Interface mutations in a minibinder designed against an archaeal inositol monophosphatase

The target was an archaeal inositol monophosphatase. The site comprised a largely hydrophobic stretch of helix and loop, together with a neighboring helical face bearing leucines and arginines.

Target sequence: MWTEILREAAEEARRRVMPLLVGRGIPISGDRLSRLKALLDAEAERAVEEVLKRRSVRAHIVSEEAELQLGGGSETRIVVDPVDGTNNLSRGFPLAAVSIAVSETPLFDGVVAALVMNLFTGEAFWAERGAGARWDGRPIFPSGITSLEDALLSVDVSKVGDVKTLEGLLRRGRHLRQLGSAALSLSLIAAGVLDAYVDLRGLIRVVDVAAGLFILREAGGEIHVLGENLGEVELERDRRLSLIASANPPLMEEILRSLGLDTGR

Starting 73-residue binder: SSEDAERRLRRALYLYKRGRLDPSDFVTRVFYIFNRADSDDEAFDRLLEILKRFSGREDDPIVNFLIALFKPP

Predicted complex (target, then binder):
Amino acid sequence: MWTEILREAAEEARRRVMPLLVGRGIPISGDRLSRLKALLDAEAERAVEEVLKRRSVRAHIVSEEAELQLGGGSETRIVVDPVDGTNNLSRGFPLAAVSIAVSETPLFDGVVAALVMNLFTGEAFWAERGAGARWDGRPIFPSGITSLEDALLSVDVSKVGDVKTLEGLLRRGRHLRQLGSAALSLSLIAAGVLDAYVDLRGLIRVVDVAAGLFILREAGGEIHVLGENLGEVELERDRRLSLIASANPPLMEEILRSLGLDTGR
Amino acid sequence: SSEDAERRLRRALYLYKRGRLDPSDFVTRVFYIFNRADSDDEAFDRLLEILKRFSGREDDPIVNFLIALFKPP
Repeated sequence: MWTEILREAAEEARRRVMPLLVGRGIPISGDRLSRLKALLDAEAERAVEEVLKRRSVRAHIVSEEAELQLGGGSETRIVVDPVDGTNNLSRGFPLAAVSIAVSETPLFDGVVAALVMNLFTGEAFWAERGAGARWDGRPIFPSGITSLEDALLSVDVSKVGDVKTLEGLLRRGRHLRQLGSAALSLSLIAAGVLDAYVDLRGLIRVVDVAAGLFILREAGGEIHVLGENLGEVELERDRRLSLIASANPPLMEEILRSLGLDTGR
Repeated sequence: SSEDAERRLRRALYLYKRGRLDPSDFVTRVFYIFNRADSDDEAFDRLLEILKRFSGREDDPIVNFLIALFKPP
């Protein structure tokens, strides 16, 4: 039930947003680029909200810019990142997504369904609690890569002033990426395409990652949130995290060791 | 020219309204037209007024998006 509603909302956001992309190679001022990004976000958010309203959903909707109550008498919370990877989207770099998670409580542990749709391809990663994760119709599982040196690692270092905390990871990792979409990075780990995602900045919002984290957990991946229990994380607009996600426990141990975050190091 | 840019914009709007120009191509054409007029405030303002007049007759989300993108700060 939820997955069908979430897919419809994501499809409508994609339908409305994708015609609005300006052609590559057109000069654009910094001010107009910032405005474009904001307008794309707003259009996608409006599309999601209209579908949820049309489907008679009762929920408290949480997004980057606002919170909205649809109907009454419901504890349901829907976390929406209408465009994860807005910089990529506005530039035409094909890694941007709609990210939606549904929780029966205000906490991550209450999440019962999630969907992440790539805006450029229309392919969706999704999960329902206890049913595993899927990439469109195919069940997905994280990789069996256990060696940090063999792993395809996504690391987010944007806006950091100091990368010294990542030095151990960066020295051992041979296949590093920074994709510009946390929702897609987490979903790709769930699908066995990437092997890990590391974001220790304390800047990523729960809105950005709730859906991807749920999909990854349902697929059988590993998640470490610094200083916190993931299940008790509040699904609120301004909530921020530092996290590590990996395909499996041995790889998680390797990553934590490389960062000096585990067992006697 | 300014007159040429205005003619192109009205043509794009006409084709778009009649379903002869898909939304993505319409958006791209309008952006090209406005981008070329970016250094001429009077021409730019006249183009924006064409969009606003269309929006006043036809409530169209894509035209409204373009107005919001190009209006002054």

Binder helix 2 lay against target Pro19, Leu20, Val22, Ile26 and Ile28, and its Asp38 formed a salt bridge with target Arg32. Helix 4 met target Leu20, Arg32, Arg35, Leu36, Leu39 and Leu40. All structures and outcomes here were computed rather than measured, and real binding may differ. Each mutant was made from, and compared with, the best design so far; all mutations were in the binder.

Mutant 1, Ser1→Gly/Ala68→Lys/Lys71→Pro/Pro73→Asn, left predicted binding about unchanged and was not kept. In helix 4, Lys68 retained alanine's contact with target Leu39 but brought a positive charge near target Arg46. In the tail, Pro71 rested against target Arg35 in place of a backbone hydrogen bond. Neither new terminal residue engaged the target.

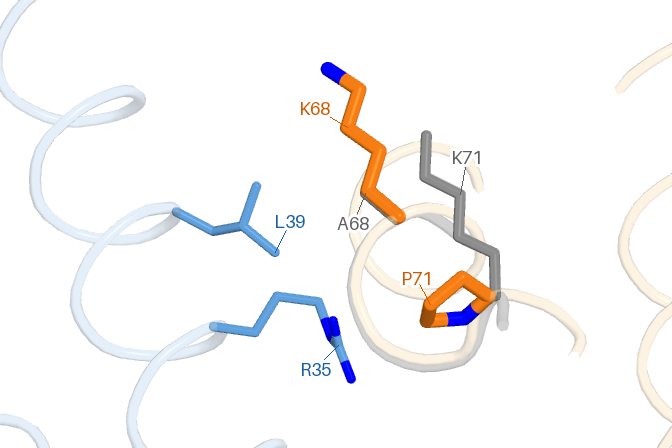
Ala68→Lys/Lys71→Pro beside target Arg35 and Leu39, with old side chains in gray, new ones in orange and target residues in blue. Throughout, dashed lines are the polar contacts of just the one model drawn; the text follows the consensus of the predictions, so the two can differ.

Mutant 2, Val27→Leu/Asp38→Trp/Ala68→Gln/Pro72→Gln, was predicted to bind far worse, and the model could not place it reliably. Val27 had touched target Leu20, and Ala68 target Leu39. Tryptophan cannot replace the charge that Asp38 paired with target Arg32, one plausible cause among several.

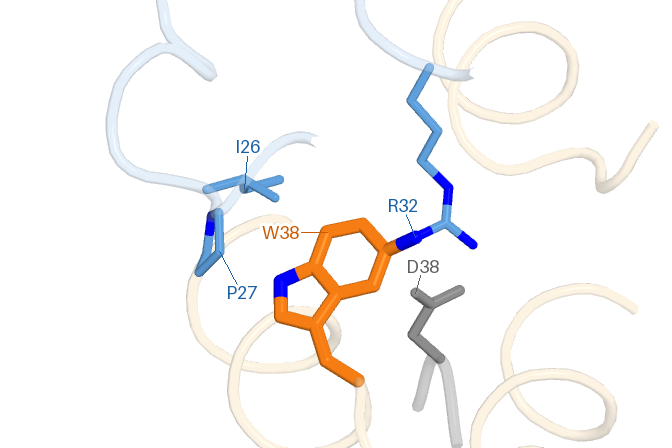
Asp38→Trp with target Ile26, Pro27 and Arg32.

Mutant 3, Ser24→Met/Asp38→Phe, also greatly underperformed in silico, with no dependable binding mode. It again removed the salt-bridging aspartate, although a long methionine where the small Ser24 of helix 2 had met target Pro19 may have contributed.

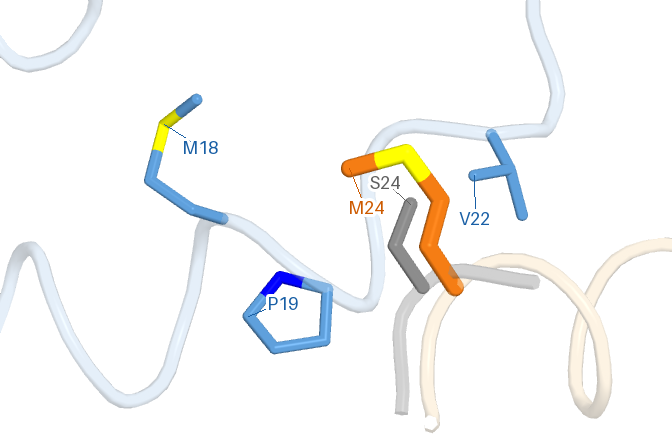
Ser24→Met near target Met18, Pro19 and Val22.

Mutant 4, Tyr32→Arg/Asn35→Gln/Asp38→Ser/Lys71→Glu, was less likely to bind, by the model, and its position was uncertain. In helix 2, Asn35 had contacted target Ile26 and Tyr32 had grazed it. Losing Asp38 while adding an arginine may have made this helix less suited to target Arg32.

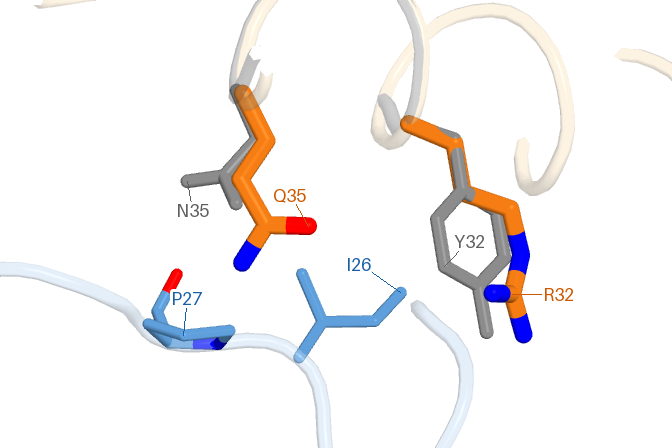
Asn35→Gln/Tyr32→Arg near target Ile26 and Pro27, with the mutant overlaid on the earlier design's pose.

Mutant 5, Pro23→Leu/Pro73→Phe, performed about as well as the starting design in silico and was set aside. Leu23, in helix 2, preserved the contact with target Pro19. The terminal Phe73 lay against target Asp31, Arg32 and Arg35, where proline had only brushed Arg35, but the added contact brought no evident benefit.

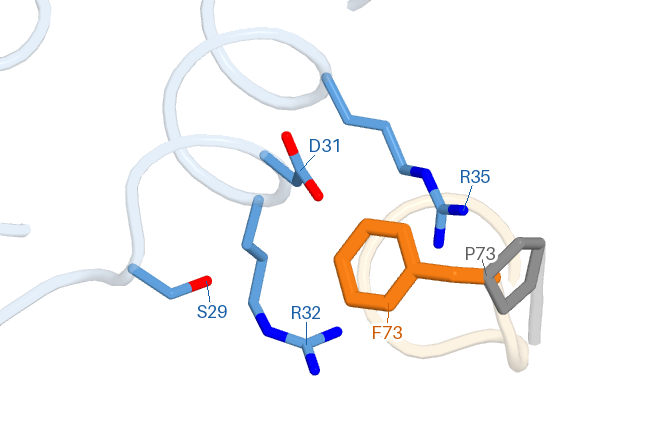
Pro73→Phe with target Asp31, Arg32 and Arg35.

With mutant 6, Pro23→Gln/Leu69→Gln, predicted binding was much weaker and no reliable complex emerged. Leu69, in helix 4, had nestled among target Arg32, Leu36 and Leu39. A polar amide probably suited those leucines poorly, though the binder also lost the proline facing target Pro19.

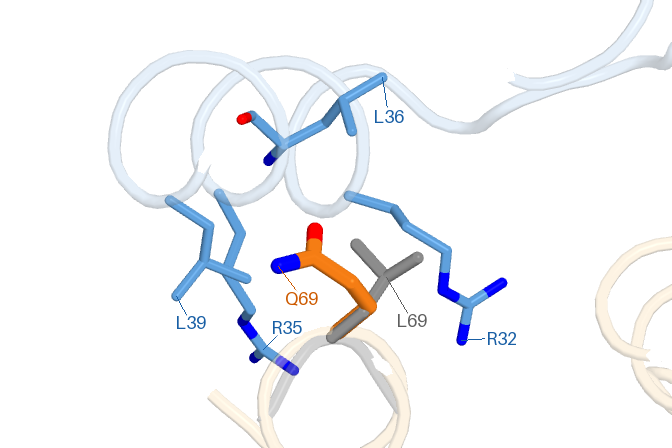
Leu69→Gln among target Arg32, Leu36 and Leu39, superimposed on the earlier design's pose.

Mutant 7, Leu69→Lys/Lys71→Gln, was predicted to destabilize the complex severely, leaving its geometry unresolved. Lys71 had bonded to target Arg35 through the backbone, which glutamine could also do. The likelier problem was Lys69, a positive charge introduced between the target's leucines and arginines.

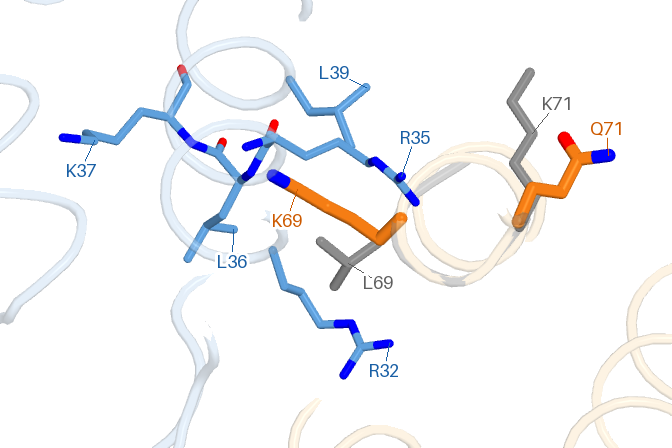
Leu69→Lys/Lys71→Gln near target Arg32, Arg35, Leu36 and Leu39, overlaid on the earlier design's pose.

Mutant 8, Tyr32→Trp/Leu69→His, was far less likely to bind, by the model, which found no convincing placement. Tyr32 had been marginal to the interface, so suspicion fell mainly on exchanging the well-packed Leu69 for a polar ring.

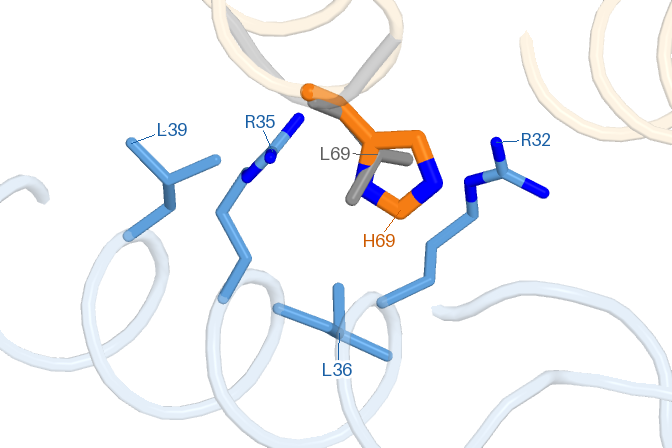
Leu69→His among target Arg32, Leu36 and Leu39, superimposed on the earlier design's pose.

Mutant 9, Val27→Ile/Phe31→Leu/Tyr32→Ile/Lys71→Trp, underperformed in silico and could not be positioned with confidence. Val27 had met target Leu20, while Phe31 had covered target Val22, Ile26 and Ile28. The helix 2 replacements were all hydrophobic, and the contacts did not explain the decline.

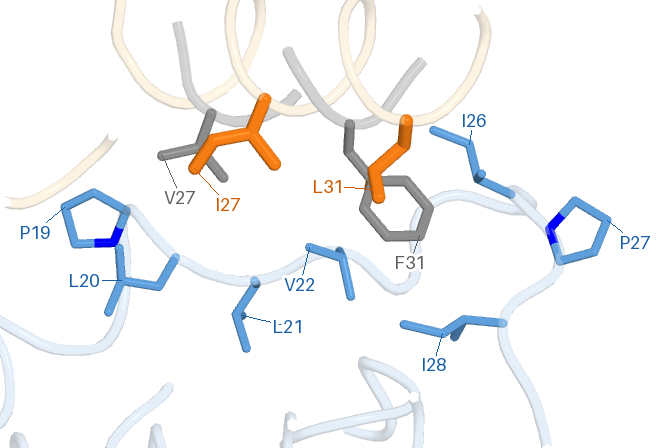
Phe31→Leu/Val27→Ile facing target Leu20, Val22, Ile26 and Ile28.

Mutant 10, Phe44→Asp/Phe70→Gln, was predicted to bind worse, again without a reliable arrangement. Phe70, in helix 4, had rested on target Arg32, which Phe44 in helix 3 barely reached. Aromatic rings pack well against arginine, and removing both may have cost that support or loosened the binder's fold.

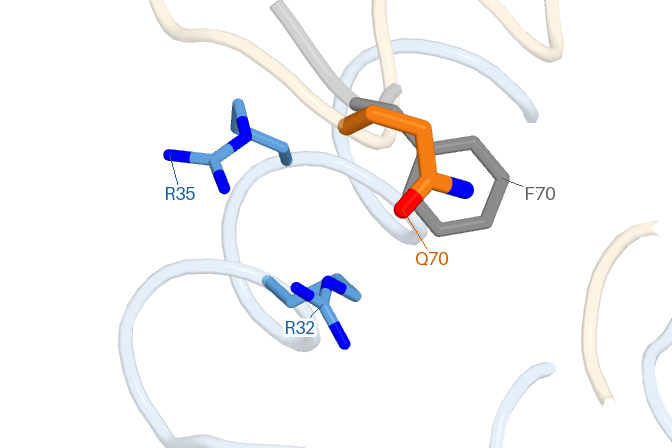
Phe70→Gln beside target Arg32 and Arg35.

For mutant 11, Tyr32→Trp/Leu69→Trp, predicted binding was far weaker and the pose doubtful. Tryptophan is hydrophobic but may have been too bulky for the space beside target Leu36 and Leu39. With mutants 6 to 8, this suggested that position 69 needed leucine's shape as well as its nonpolar character, although it was never changed alone.

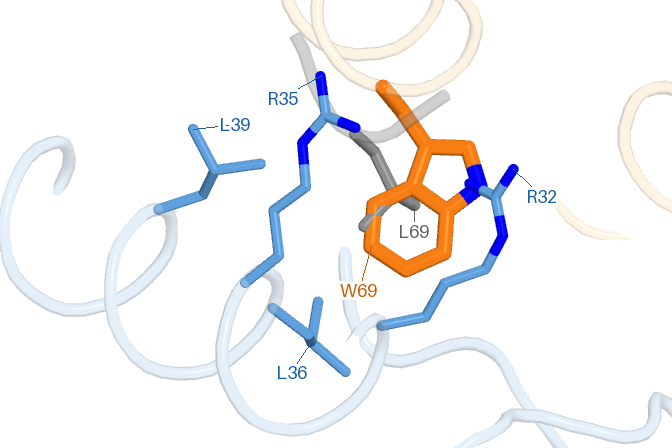
Leu69→Trp among target Arg32, Arg35, Leu36 and Leu39.

Mutant 12, Ser24→Asn/Phe31→Val/Phe44→Tyr/Gly56→Ala, outperformed the starting design in silico and became the best design so far. Asn24 kept serine's contact with target Pro19 and added hydrogen bonds to the backbone of target Met18, Pro19 and Leu21. Tyr44, with its added hydroxyl, hydrogen-bonded to target Arg32. The smaller Val31 still reached target Val22, Ile26 and Ile28, while Ala56 in helix 3 made no lasting contact.

Nearby, binder Thr28 gained a hydrogen bond to the backbone of target Gly23, and binder Asn35 lost its packing against target Ile26. The new hydrogen bonds plausibly helped, but no single mutation could be credited.

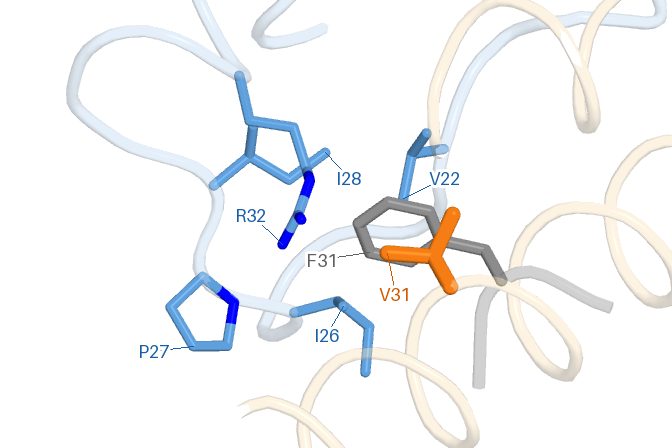
Phe31→Val against target Val22, Ile26 and Ile28.

Mutant 13, Tyr32→Glu/Ala68→Lys, was predicted to stabilize the complex further and was carried forward. Glu32 touched target Ile26 as tyrosine had, though binder Val31 lost that contact. Lys68 stayed on target Leu39, but lacked the backbone hydrogen bond that Ala68 had made to target Arg35 in mutant 12, and sat near the like-charged target Arg46. These contacts did not account for the gain.

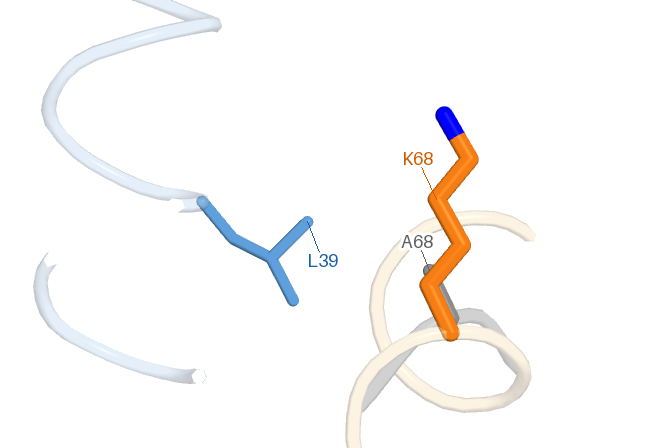
Ala68→Lys beside target Leu39.

Mutant 14, Phe26→Leu/Lys68→Glu, was predicted to bind better still and became the best design so far. Position 26, in helix 2, made no stable target contact with either side chain. Glu68 remained against target Leu39 and regained the backbone hydrogen bond to target Arg35, while binder Leu69 lost its own. Removing the positive charge near target Arg46 may have helped, although an effect of Leu26 on the fold could not be excluded.

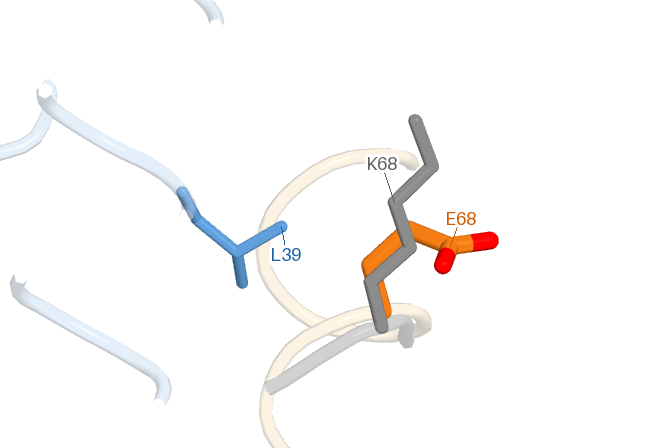
Lys68→Glu beside target Leu39.

Mutant 15, Val31→Gly/Lys71→Arg, fell far below mutant 14 in predicted binding. Arg71 kept the backbone hydrogen bond to target Arg35, but Gly31 scarcely reached target Val22, against which valine had packed. Binder Thr28 and Asn35 lost hydrogen bonds to the backbone of target Gly23 and Pro27, and binder Phe65 lost touch with target Leu40. Glycine probably left a gap and made helix 2 less stable.

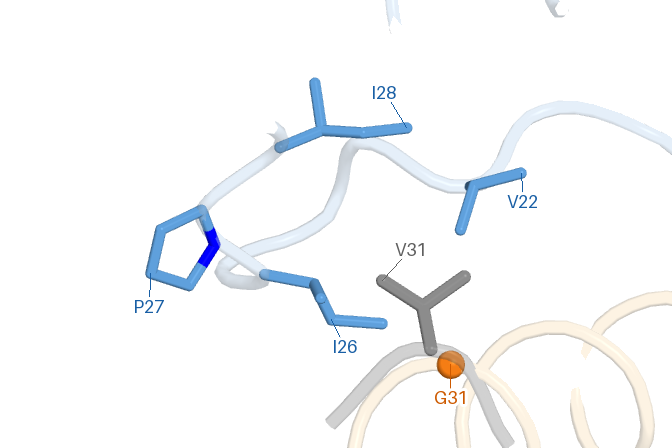
Val31→Gly facing target Val22, Ile26 and Ile28.

Mutant 16, Glu32→Gly/Phe65→Tyr, was much less likely to bind, by the model, and had no trustworthy pose. Phe65, in helix 4, had sat among target Leu20, Leu36, Leu39 and Leu40, where a hydroxyl would probably lack a partner. Gly32 also removed the side chain that touched target Ile26 and may have weakened helix 2.

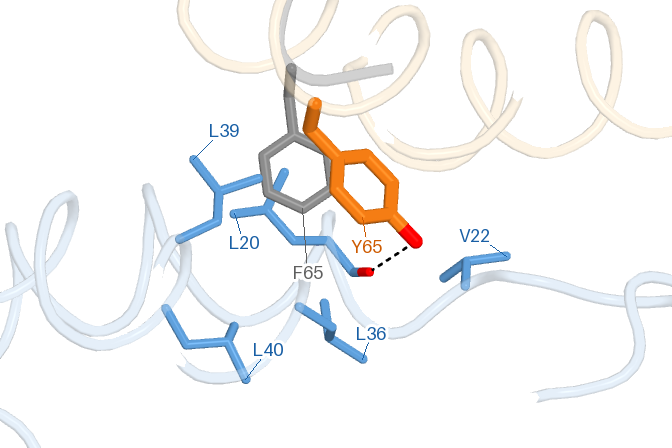
Phe65→Tyr among target Leu20, Leu36, Leu39 and Leu40.

Mutant 17, Ala5→Leu/Arg36→Ala/Ile62→Val/Lys71→Glu, made little difference in silico and was not retained. Binder positions 5 and 36 had no sustained target contact. In helix 4, Val62 packed against target Leu20, which isoleucine had only skimmed. Glu71 preserved the backbone hydrogen bond to target Arg35 despite the charge reversal.

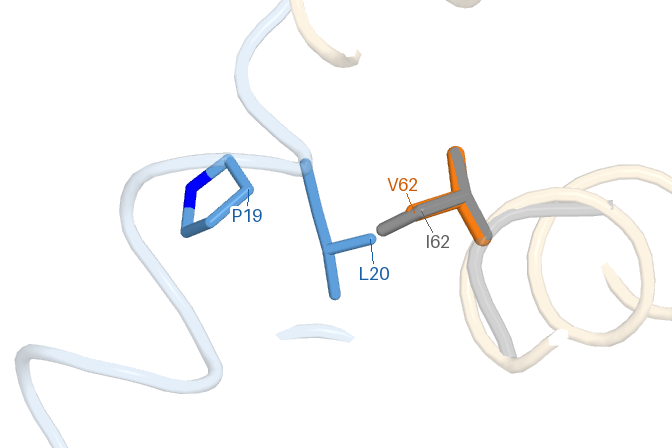
Ile62→Val near target Pro19 and Leu20.

Mutant 18, Asp4→Glu/Asn24→Arg/Tyr44→Trp/Ile62→Val, was predicted to bind worse. Arg24 still bonded to the backbone of target Pro19 and Leu21, but no longer to Met18. Trp44 lay against target Arg32 without tyrosine's hydrogen bond. Glu4 was away from the interface and Val62 had been tolerated in mutant 17, so the lost hydrogen bonds were the likelier cause.

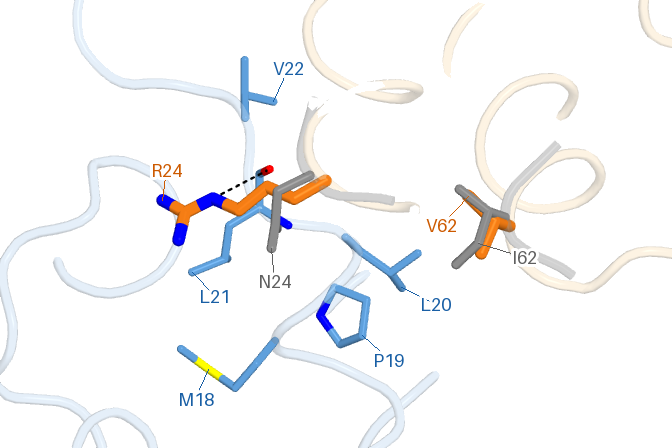
Asn24→Arg/Ile62→Val along target Met18, Pro19, Leu20 and Leu21.

Mutant 14 was the best design overall, with a confidently modelled interface and far stronger predicted binding than the start. It carried Ser24→Asn/Phe26→Leu/Phe31→Val/Tyr32→Glu/Phe44→Tyr/Gly56→Ala/Ala68→Glu.

Final sequence: SSEDAERRLRRALYLYKRGRLDPNDLVTRVVEIFNRADSDDEAYDRLLEILKRFSAREDDPIVNFLIELFKPP

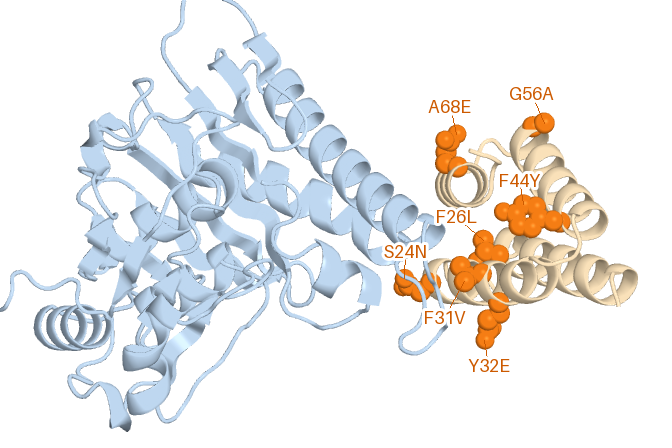
The final complex, with the target in pale blue, the binder in pale orange and side chains that differ from the start as orange spheres.

Although no mutation was tested alone, the predictions favored a hydrophobic center, with binder Phe65 and Leu69 on the target's leucines and the compact Val27 and Val31 against target Leu20 and Val22. Around it, they favored binder Asn24, Thr28 and Asn35 bonding to the backbone of the target's helix end and loop. Target Arg32 was best met by an acid at binder position 38, a tyrosine hydroxyl at 44 and an aromatic ring at 70. Glutamate suited binder positions 32 and 68, while position 71 bonded through its backbone and tolerated either charge. The predictions argued against polar or oversized residues at 69, a hydroxyl at 65, glycine at 31 or 32, and removal of Asp38.